Interface review of a minibinder against a putative 3-methyladenine DNA glycosylase

The starting design is an 80-residue, three-helix minibinder that lays its third helix across a putative bacterial 3-methyladenine DNA glycosylase.

Target sequence: MKKLALDFYSADVITVAKRLIGCYLVRELEEGTIIGRINEVEAYDGAIDKACHAYGGKRTVRNEPLFRAGGIAHVYFVYGMHNCLNVVSGVMDEPAAVLLRGIDIVQGADLAAFNRYGKRMEELTKAQIKNLSNGPGKLCSALSVDRTFDYEPLSGSRLYICGQIRDFQKLPVTVTASKRIGIDYAEEAVDFLWRFTG

Starting design: GDDEDARRRARYRRIGLRLRRRAIELLRRAGDPAALAQFLERYASVPQGNVSLDLLIDLARAVDIQDELVAERDDRRRRR

Predicted structure:
Amino acid sequence: MKKLALDFYSADVITVAKRLIGCYLVRELEEGTIIGRINEVEAYDGAIDKACHAYGGKRTVRNEPLFRAGGIAHVYFVYGMHNCLNVVSGVMDEPAAVLLRGIDIVQGADLAAFNRYGKRMEELTKAQIKNLSNGPGKLCSALSVDRTFDYEPLSGSRLYICGQIRDFQKLPVTVTASKRIGIDYAEEAVDFLWRFTG
Amino acid sequence: GDDEDARRRARYRRIGLRLRRRAIELLRRAGDPAALAQFLERYASVPQGNVSLDLLIDLARAVDIQDELVAERDDRRRRR
């Protein structure tokens, strides 16, 4: 499999977000490999975006990964015991990241189903199959990704992204832009079309 | 100026209280008292009126994710 080179991540966050649509997120577990095609992301920019934790250059221990050179994961959790997986973009001290909101599982579906529901795929209802990994908390649960992946290099072995896996690259990627979800507090940033699907 | 800052702080407090109320409702429906207790401790500053933008970002994300998971759980129960 061909991992994305680190310089893929050093582009601006909008470019990285769009390019991630149709890429493959790979999770290597002792029990097996789970591969999901990224179908929904949101971009966050610390310079101008009131929806970003780093808006106005705010720098804390928690959001420090956003300020690092692109190519690492930033994983945080919200109370309610749910994780959010972000792909850090850009260069050092320019805080930005892409939130992964949805993936389509293309390999390791039984392991993903077990992680989500404690069941094999054949035991899931149609609703459970639909909801396997179509949300930011859901995909972290399906892939068994938690805060121990904060700072994880996406050039490493446990969690990485591939631009093309020859057997899985089936369709041209058309990227649709829309408003981000759940950011009503973010003033003018509410209207940014920084949610991408494909 | 100072009037704009006061209006922004009042708006943030109003939004924060609404989001906190929603999160408590969702956490009670989920039936996880430990998660509810951790939530109340983490967001104790909201009823005290000290609501920053950073806190609103976290709170809104928590509500978004929790609402999604409660909706999924309710849908499964209605089919049983």

Near the middle of that helix, binder Arg61 forms a salt bridge with target Glu42. On either side, binder Asp54, Asp58, Asp64, Glu68 and Glu72 pair with basic target residues. Helix 1 reaches target Tyr185, and helix 2 rests against target Tyr79. All structures are computed, and every effect comes from comparing predicted interfaces rather than from measurement.

In round 1, p.Arg11Met + p.Glu68Leu is predicted to fall far below the starting design. Binder Arg11, in helix 1, only grazes the target, but Glu68, in helix 3, pairs with target Lys138. The variant has no reliable placement. Losing that salt bridge is a plausible cause, though either substitution could contribute.

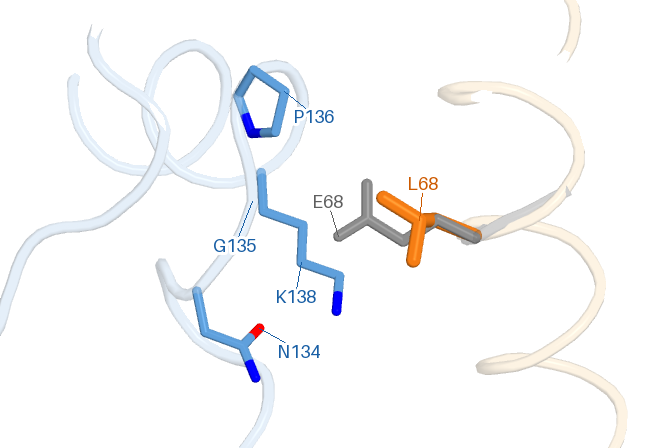
Binder p.Glu68Leu laid onto the earlier pose near target Pro136 and Lys138, with the old side chain gray, the new one orange and target residues blue. These views use one predicted model apiece and draw its polar contacts as dashes; the discussion ignores those that don't recur across predictions.

The round 2 mutant, p.Ala62Lys + p.Gln66Met, is expected to bind far less avidly than the starting design. Both original helix 3 residues lightly touch the target, Ala62 near target Val78 and Tyr79, and Gln66 near target His82. The mutant finds no convincing pose, perhaps because lysine brings charge to a largely nonpolar patch.

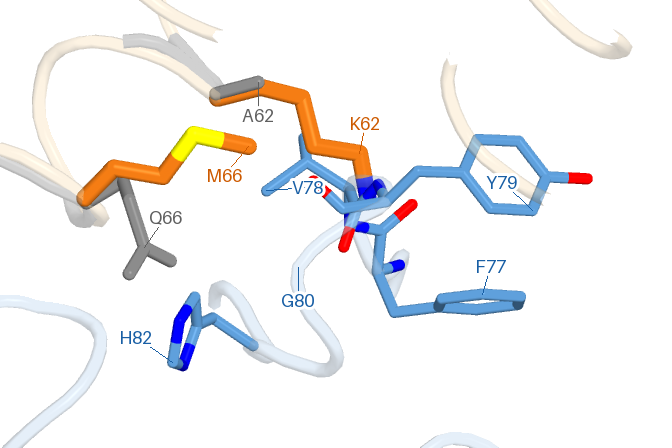
Binder p.Ala62Lys + p.Gln66Met laid onto the earlier pose near target Val78, Tyr79 and His82.

Against the starting design, round 3's p.Asp54Tyr + p.Ile65Lys loses heavily on predicted affinity. In helix 3, it removes the acid paired with target Lys58 and puts a charge where isoleucine packs against target Val78 and His82. Either change could explain why the variant cannot be placed with confidence.

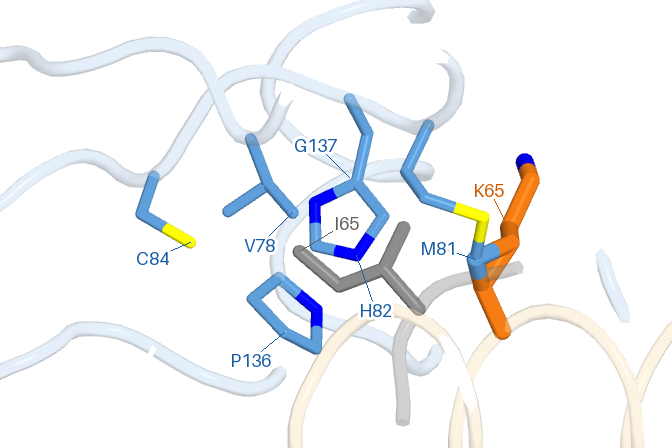
Binder p.Ile65Lys near target Val78, His82 and Pro136.

In round 4, p.Phe39Trp + p.Arg61Tyr sharply reduces modelled target engagement, so the starting design stays. Binder Phe39, in helix 2, only brushes target Tyr79, whereas Arg61 pairs with target Glu42 and hydrogen-bonds to target Tyr44. Tyrosine cannot supply that salt bridge, which may be why no dependable pose emerges.

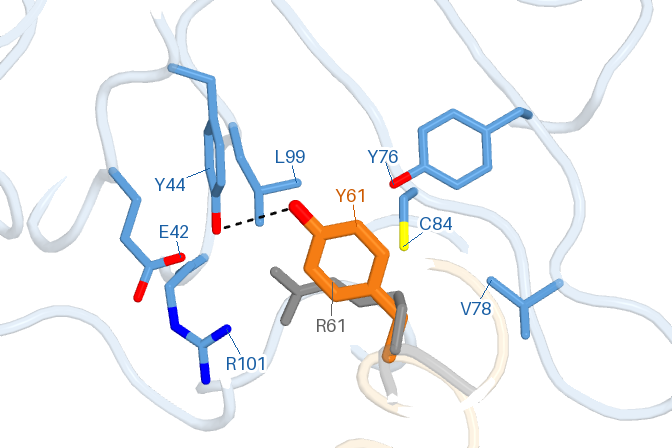
Binder p.Arg61Tyr near target Glu42, Tyr44 and Val78.

In round 5, prediction places p.Tyr43Ser + p.Asp75Glu far above the starting design, making it the best design so far. In helix 2, serine keeps the old tyrosine's contact with target Tyr79. In helix 3, where aspartate hardly reaches target Ala127, the longer glutamate packs against it, pairs with target Lys130 and hydrogen-bonds to target Asn131. Packing also appears elsewhere, including binder Leu27 against target Met81. Both reduced bulk and added reach may help.

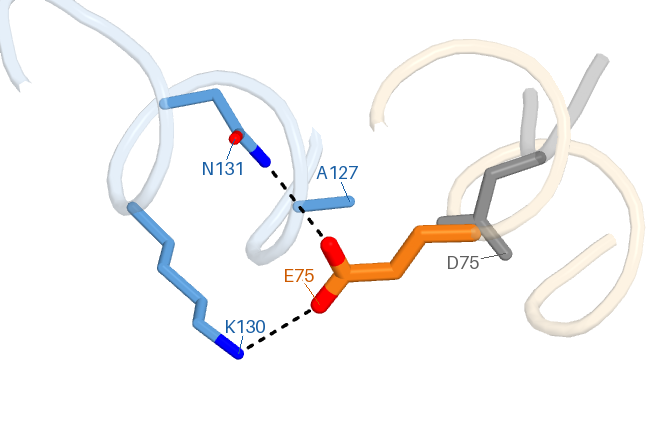
Binder p.Asp75Glu near target Ala127, Lys130 and Asn131.

The round 6 mutant, p.Ser43Tyr + p.Ile57Arg, is expected to bind far less avidly than the best design so far. The restored tyrosine still meets target Tyr79. In helix 3, arginine keeps much of isoleucine's packing and adds hydrogen bonds to the backbone of target Lys50 and Cys52. However, binder Asp54 and Asp58 lose contacts with target His53, suggesting a disturbed fit.

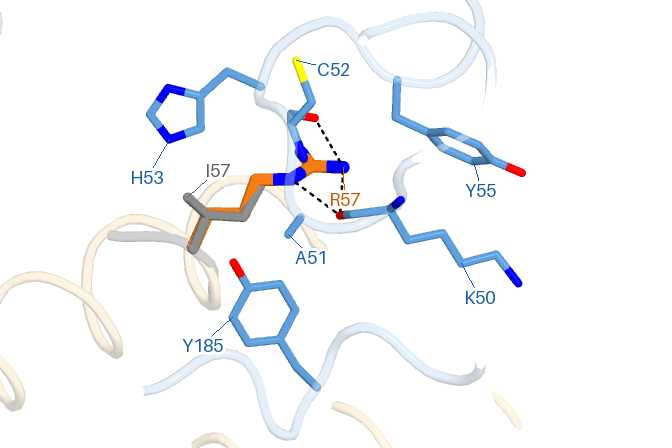
Binder p.Ile57Arg near target Lys50, Cys52 and His53.

Against the best design so far, round 7's p.Leu27Phe + p.Arg61Glu loses by a wide margin on predicted affinity. Phenylalanine preserves the helix 1 contact with target Met81. Glutamate hydrogen-bonds to target Tyr76 but forfeits arginine's bonds to target Glu42 and Tyr44. Charge reversal near a target acid is the likelier cause, consistent with round 4.

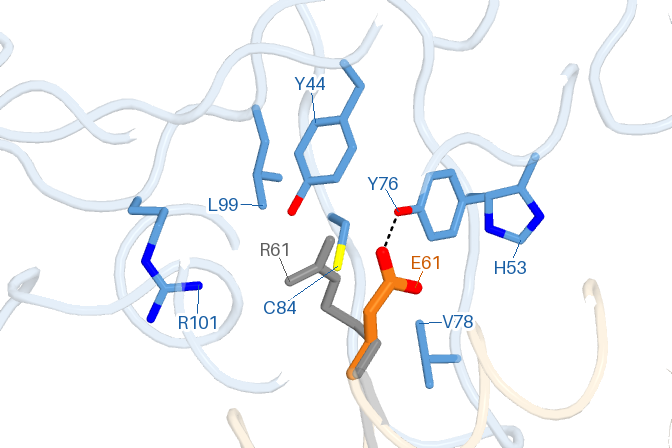
Binder p.Arg61Glu near target Tyr44, Tyr76 and Val78.

In round 8, p.Ile57Arg alone leaves modelled engagement about the same and is not carried forward. Arginine retains isoleucine's packing against target Ala51, Cys52, His53 and Tyr185. Its new backbone hydrogen bonds may be offset by packing lost at binder Leu53 and Asp54. This tie points to the restored binder Tyr43 as the liability in round 6.

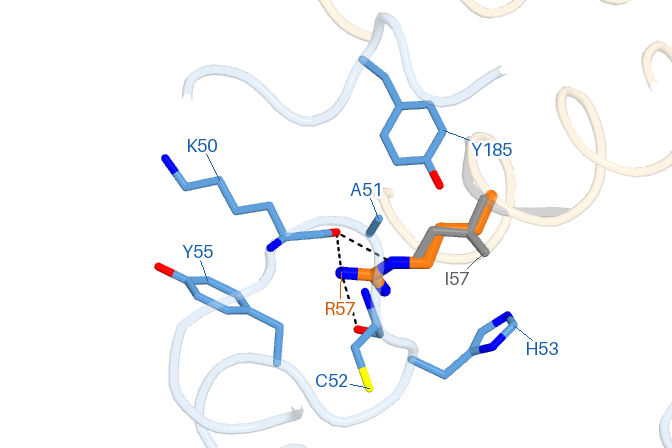
Binder p.Ile57Arg near target Ala51, His53 and Tyr185.

In round 9, prediction puts p.Arg18His + p.Leu69His below the best design so far. Binder position 18, in helix 1, loses its faint contact with target Asp184, while position 69, in helix 3, trades target Lys138 for His82. Binder Arg11 also loses a hydrogen bond to the backbone of target Tyr185, so the cost could arise on either helix.

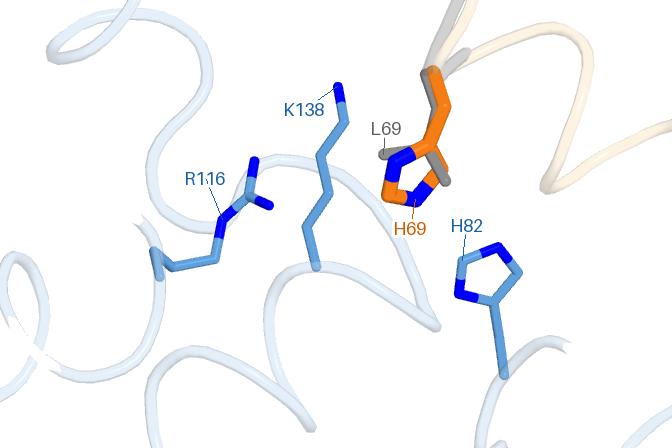
Binder p.Leu69His near target His82, Arg116 and Lys138.

The round 10 mutant, p.Glu72Phe, is expected to bind far more weakly than the best design so far. This helix 3 glutamate forms salt bridges with target Arg116 and Lys138 and hydrogen-bonds to target Tyr117. Phenylalanine can do neither, and this substitution alone leaves the binder without a reliable pose, suggesting that the carboxylate is an anchor.

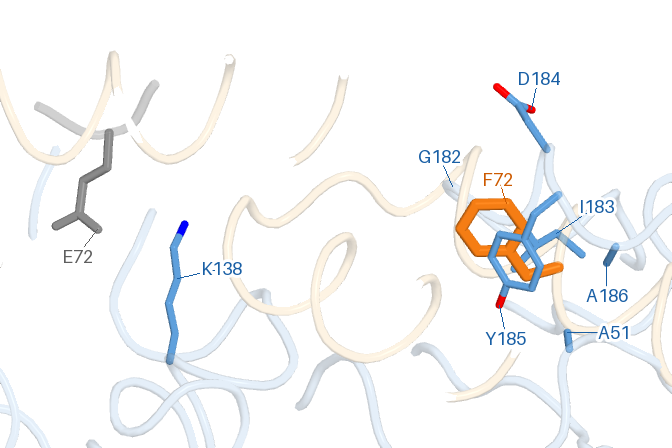
Binder p.Glu72Phe laid onto the earlier pose, with target Lys138, Asp184 and Tyr185 drawn.

Against the best design so far, round 11's p.Ile57Arg + p.Leu69Phe roughly ties on predicted affinity and is not kept. Arginine repeats its backbone hydrogen bonds, and phenylalanine extends leucine's packing from target Lys138 to His82 and Gly137. Binder Ile65 loses its own contact with target Gly137, so packing may simply be redistributed.

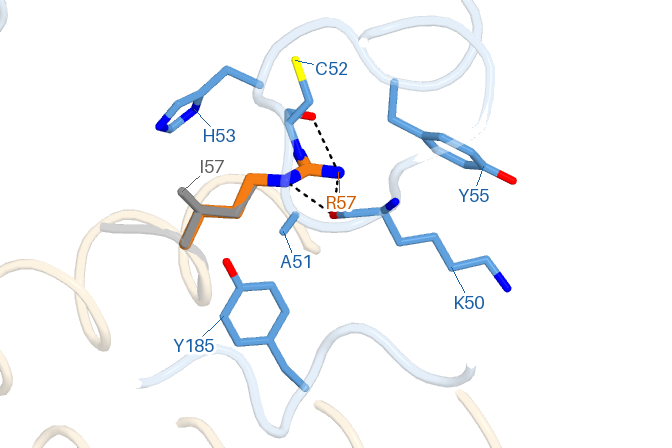
Binder p.Ile57Arg near target Lys50, Cys52 and Tyr185.

In round 12, p.Asp54Leu + p.Asp58Gly greatly reduces modelled engagement relative to the best design so far. These helix 3 acids pair with target Lys58 and Arg62, respectively, and the variant has no trustworthy placement. Lost charge pairing is a likely reason, and glycine may also destabilize the helix.

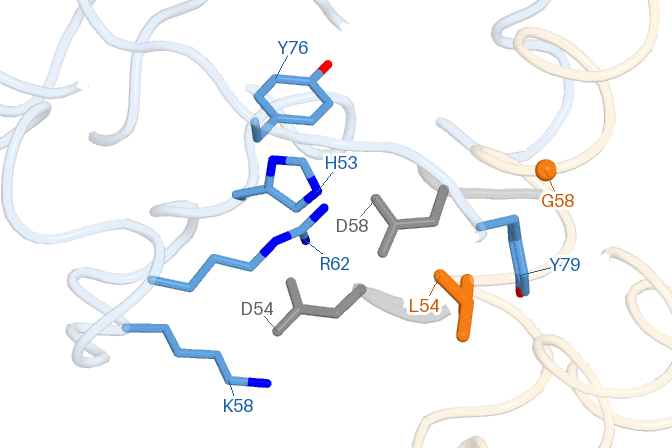
Binder p.Asp54Leu + p.Asp58Gly laid onto the earlier pose near target His53, Lys58 and Arg62.

In round 13, p.Leu55Ile is predicted to rank above the best design so far and is carried forward. Either side chain at this helix 3 position only skims target Tyr79, so direct contacts do not explain the gain. Elsewhere, binder Gln38 gains a hydrogen bond to the backbone of target Gly80, while binder Glu75 loses one to target Asn131.

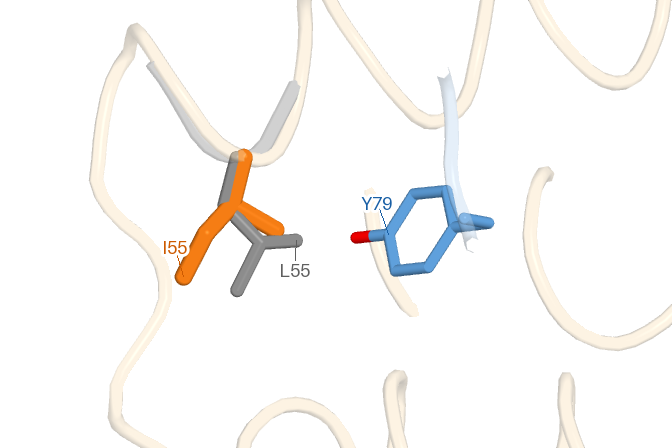
Binder p.Leu55Ile near target Tyr79.

The round 14 mutant, p.Ala62Phe + p.Arg76Asp, is expected to bind more avidly than the best design so far and replaces it. Both helix 3 positions go from marginal to definite contact. Phenylalanine packs against target Val78, Tyr79, Met81 and His82, a patch suited to an aromatic ring. Aspartate hydrogen-bonds to target Thr125 and may suit the lysine-rich surroundings better than arginine. Neither substitution can be credited alone.

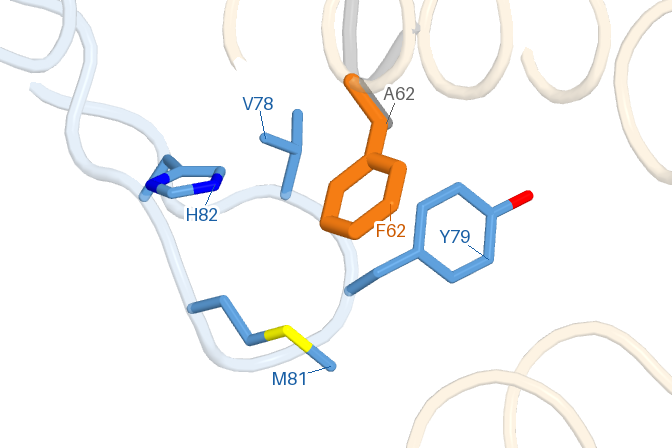
Binder p.Ala62Phe near target Val78, Tyr79, Met81 and His82.

Against the best design so far, round 15's p.Arg42Met + p.Ile57Arg is about level on predicted affinity and is not kept. In helix 2, methionine preserves packing against target Tyr79 and Gly80, suggesting that charge is dispensable there. Binder Arg57 again bonds to the target backbone, while binder Arg11 and Leu53 lose contacts.

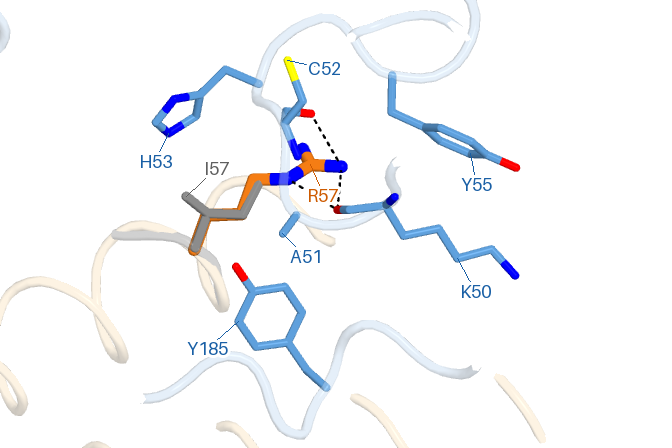
Binder p.Ile57Arg near target Lys50, Cys52 and Tyr55.

The best design overall comes from round 14 and carries p.Tyr43Ser + p.Leu55Ile + p.Ala62Phe + p.Asp75Glu + p.Arg76Asp. Its interface is predicted with confidence and ranks far above that of the starting design.

Final design: GDDEDARRRARYRRIGLRLRRRAIELLRRAGDPAALAQFLERSASVPQGNVSLDILIDLARFVDIQDELVAERDEDRRRR

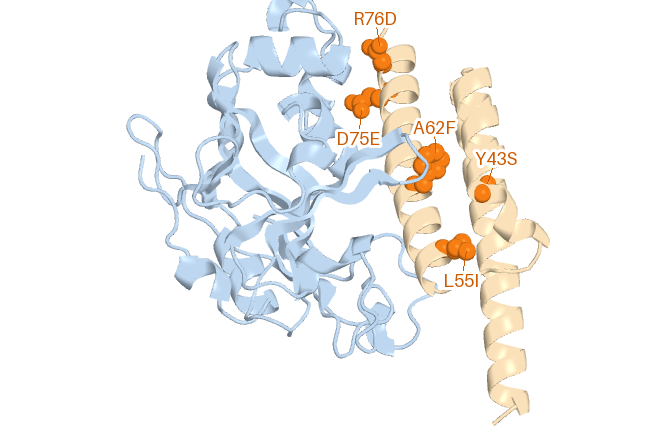
The final complex, with the target pale blue, the binder pale orange and side chains that differ from the start as orange spheres.

The predictions favor a binder whose third helix presents acids to this target's basic residues. Binder Glu72 has the clearest support, while paired substitutions support Asp54, Asp58, Glu68, Glu75 and Asp76, along with Arg61 facing target Glu42. Among these charges, the predictions favor nonpolar packing from binder Phe62 and Ile65, with isoleucine at 55 and a small serine at 43. Binder position 57 accepts isoleucine or arginine about equally. They disfavor phenylalanine at binder position 72 and, on the evidence of paired changes, tyrosine at 43, lysine at 62 or 65, replacement of Arg61, and removal of the salt-bridging acids.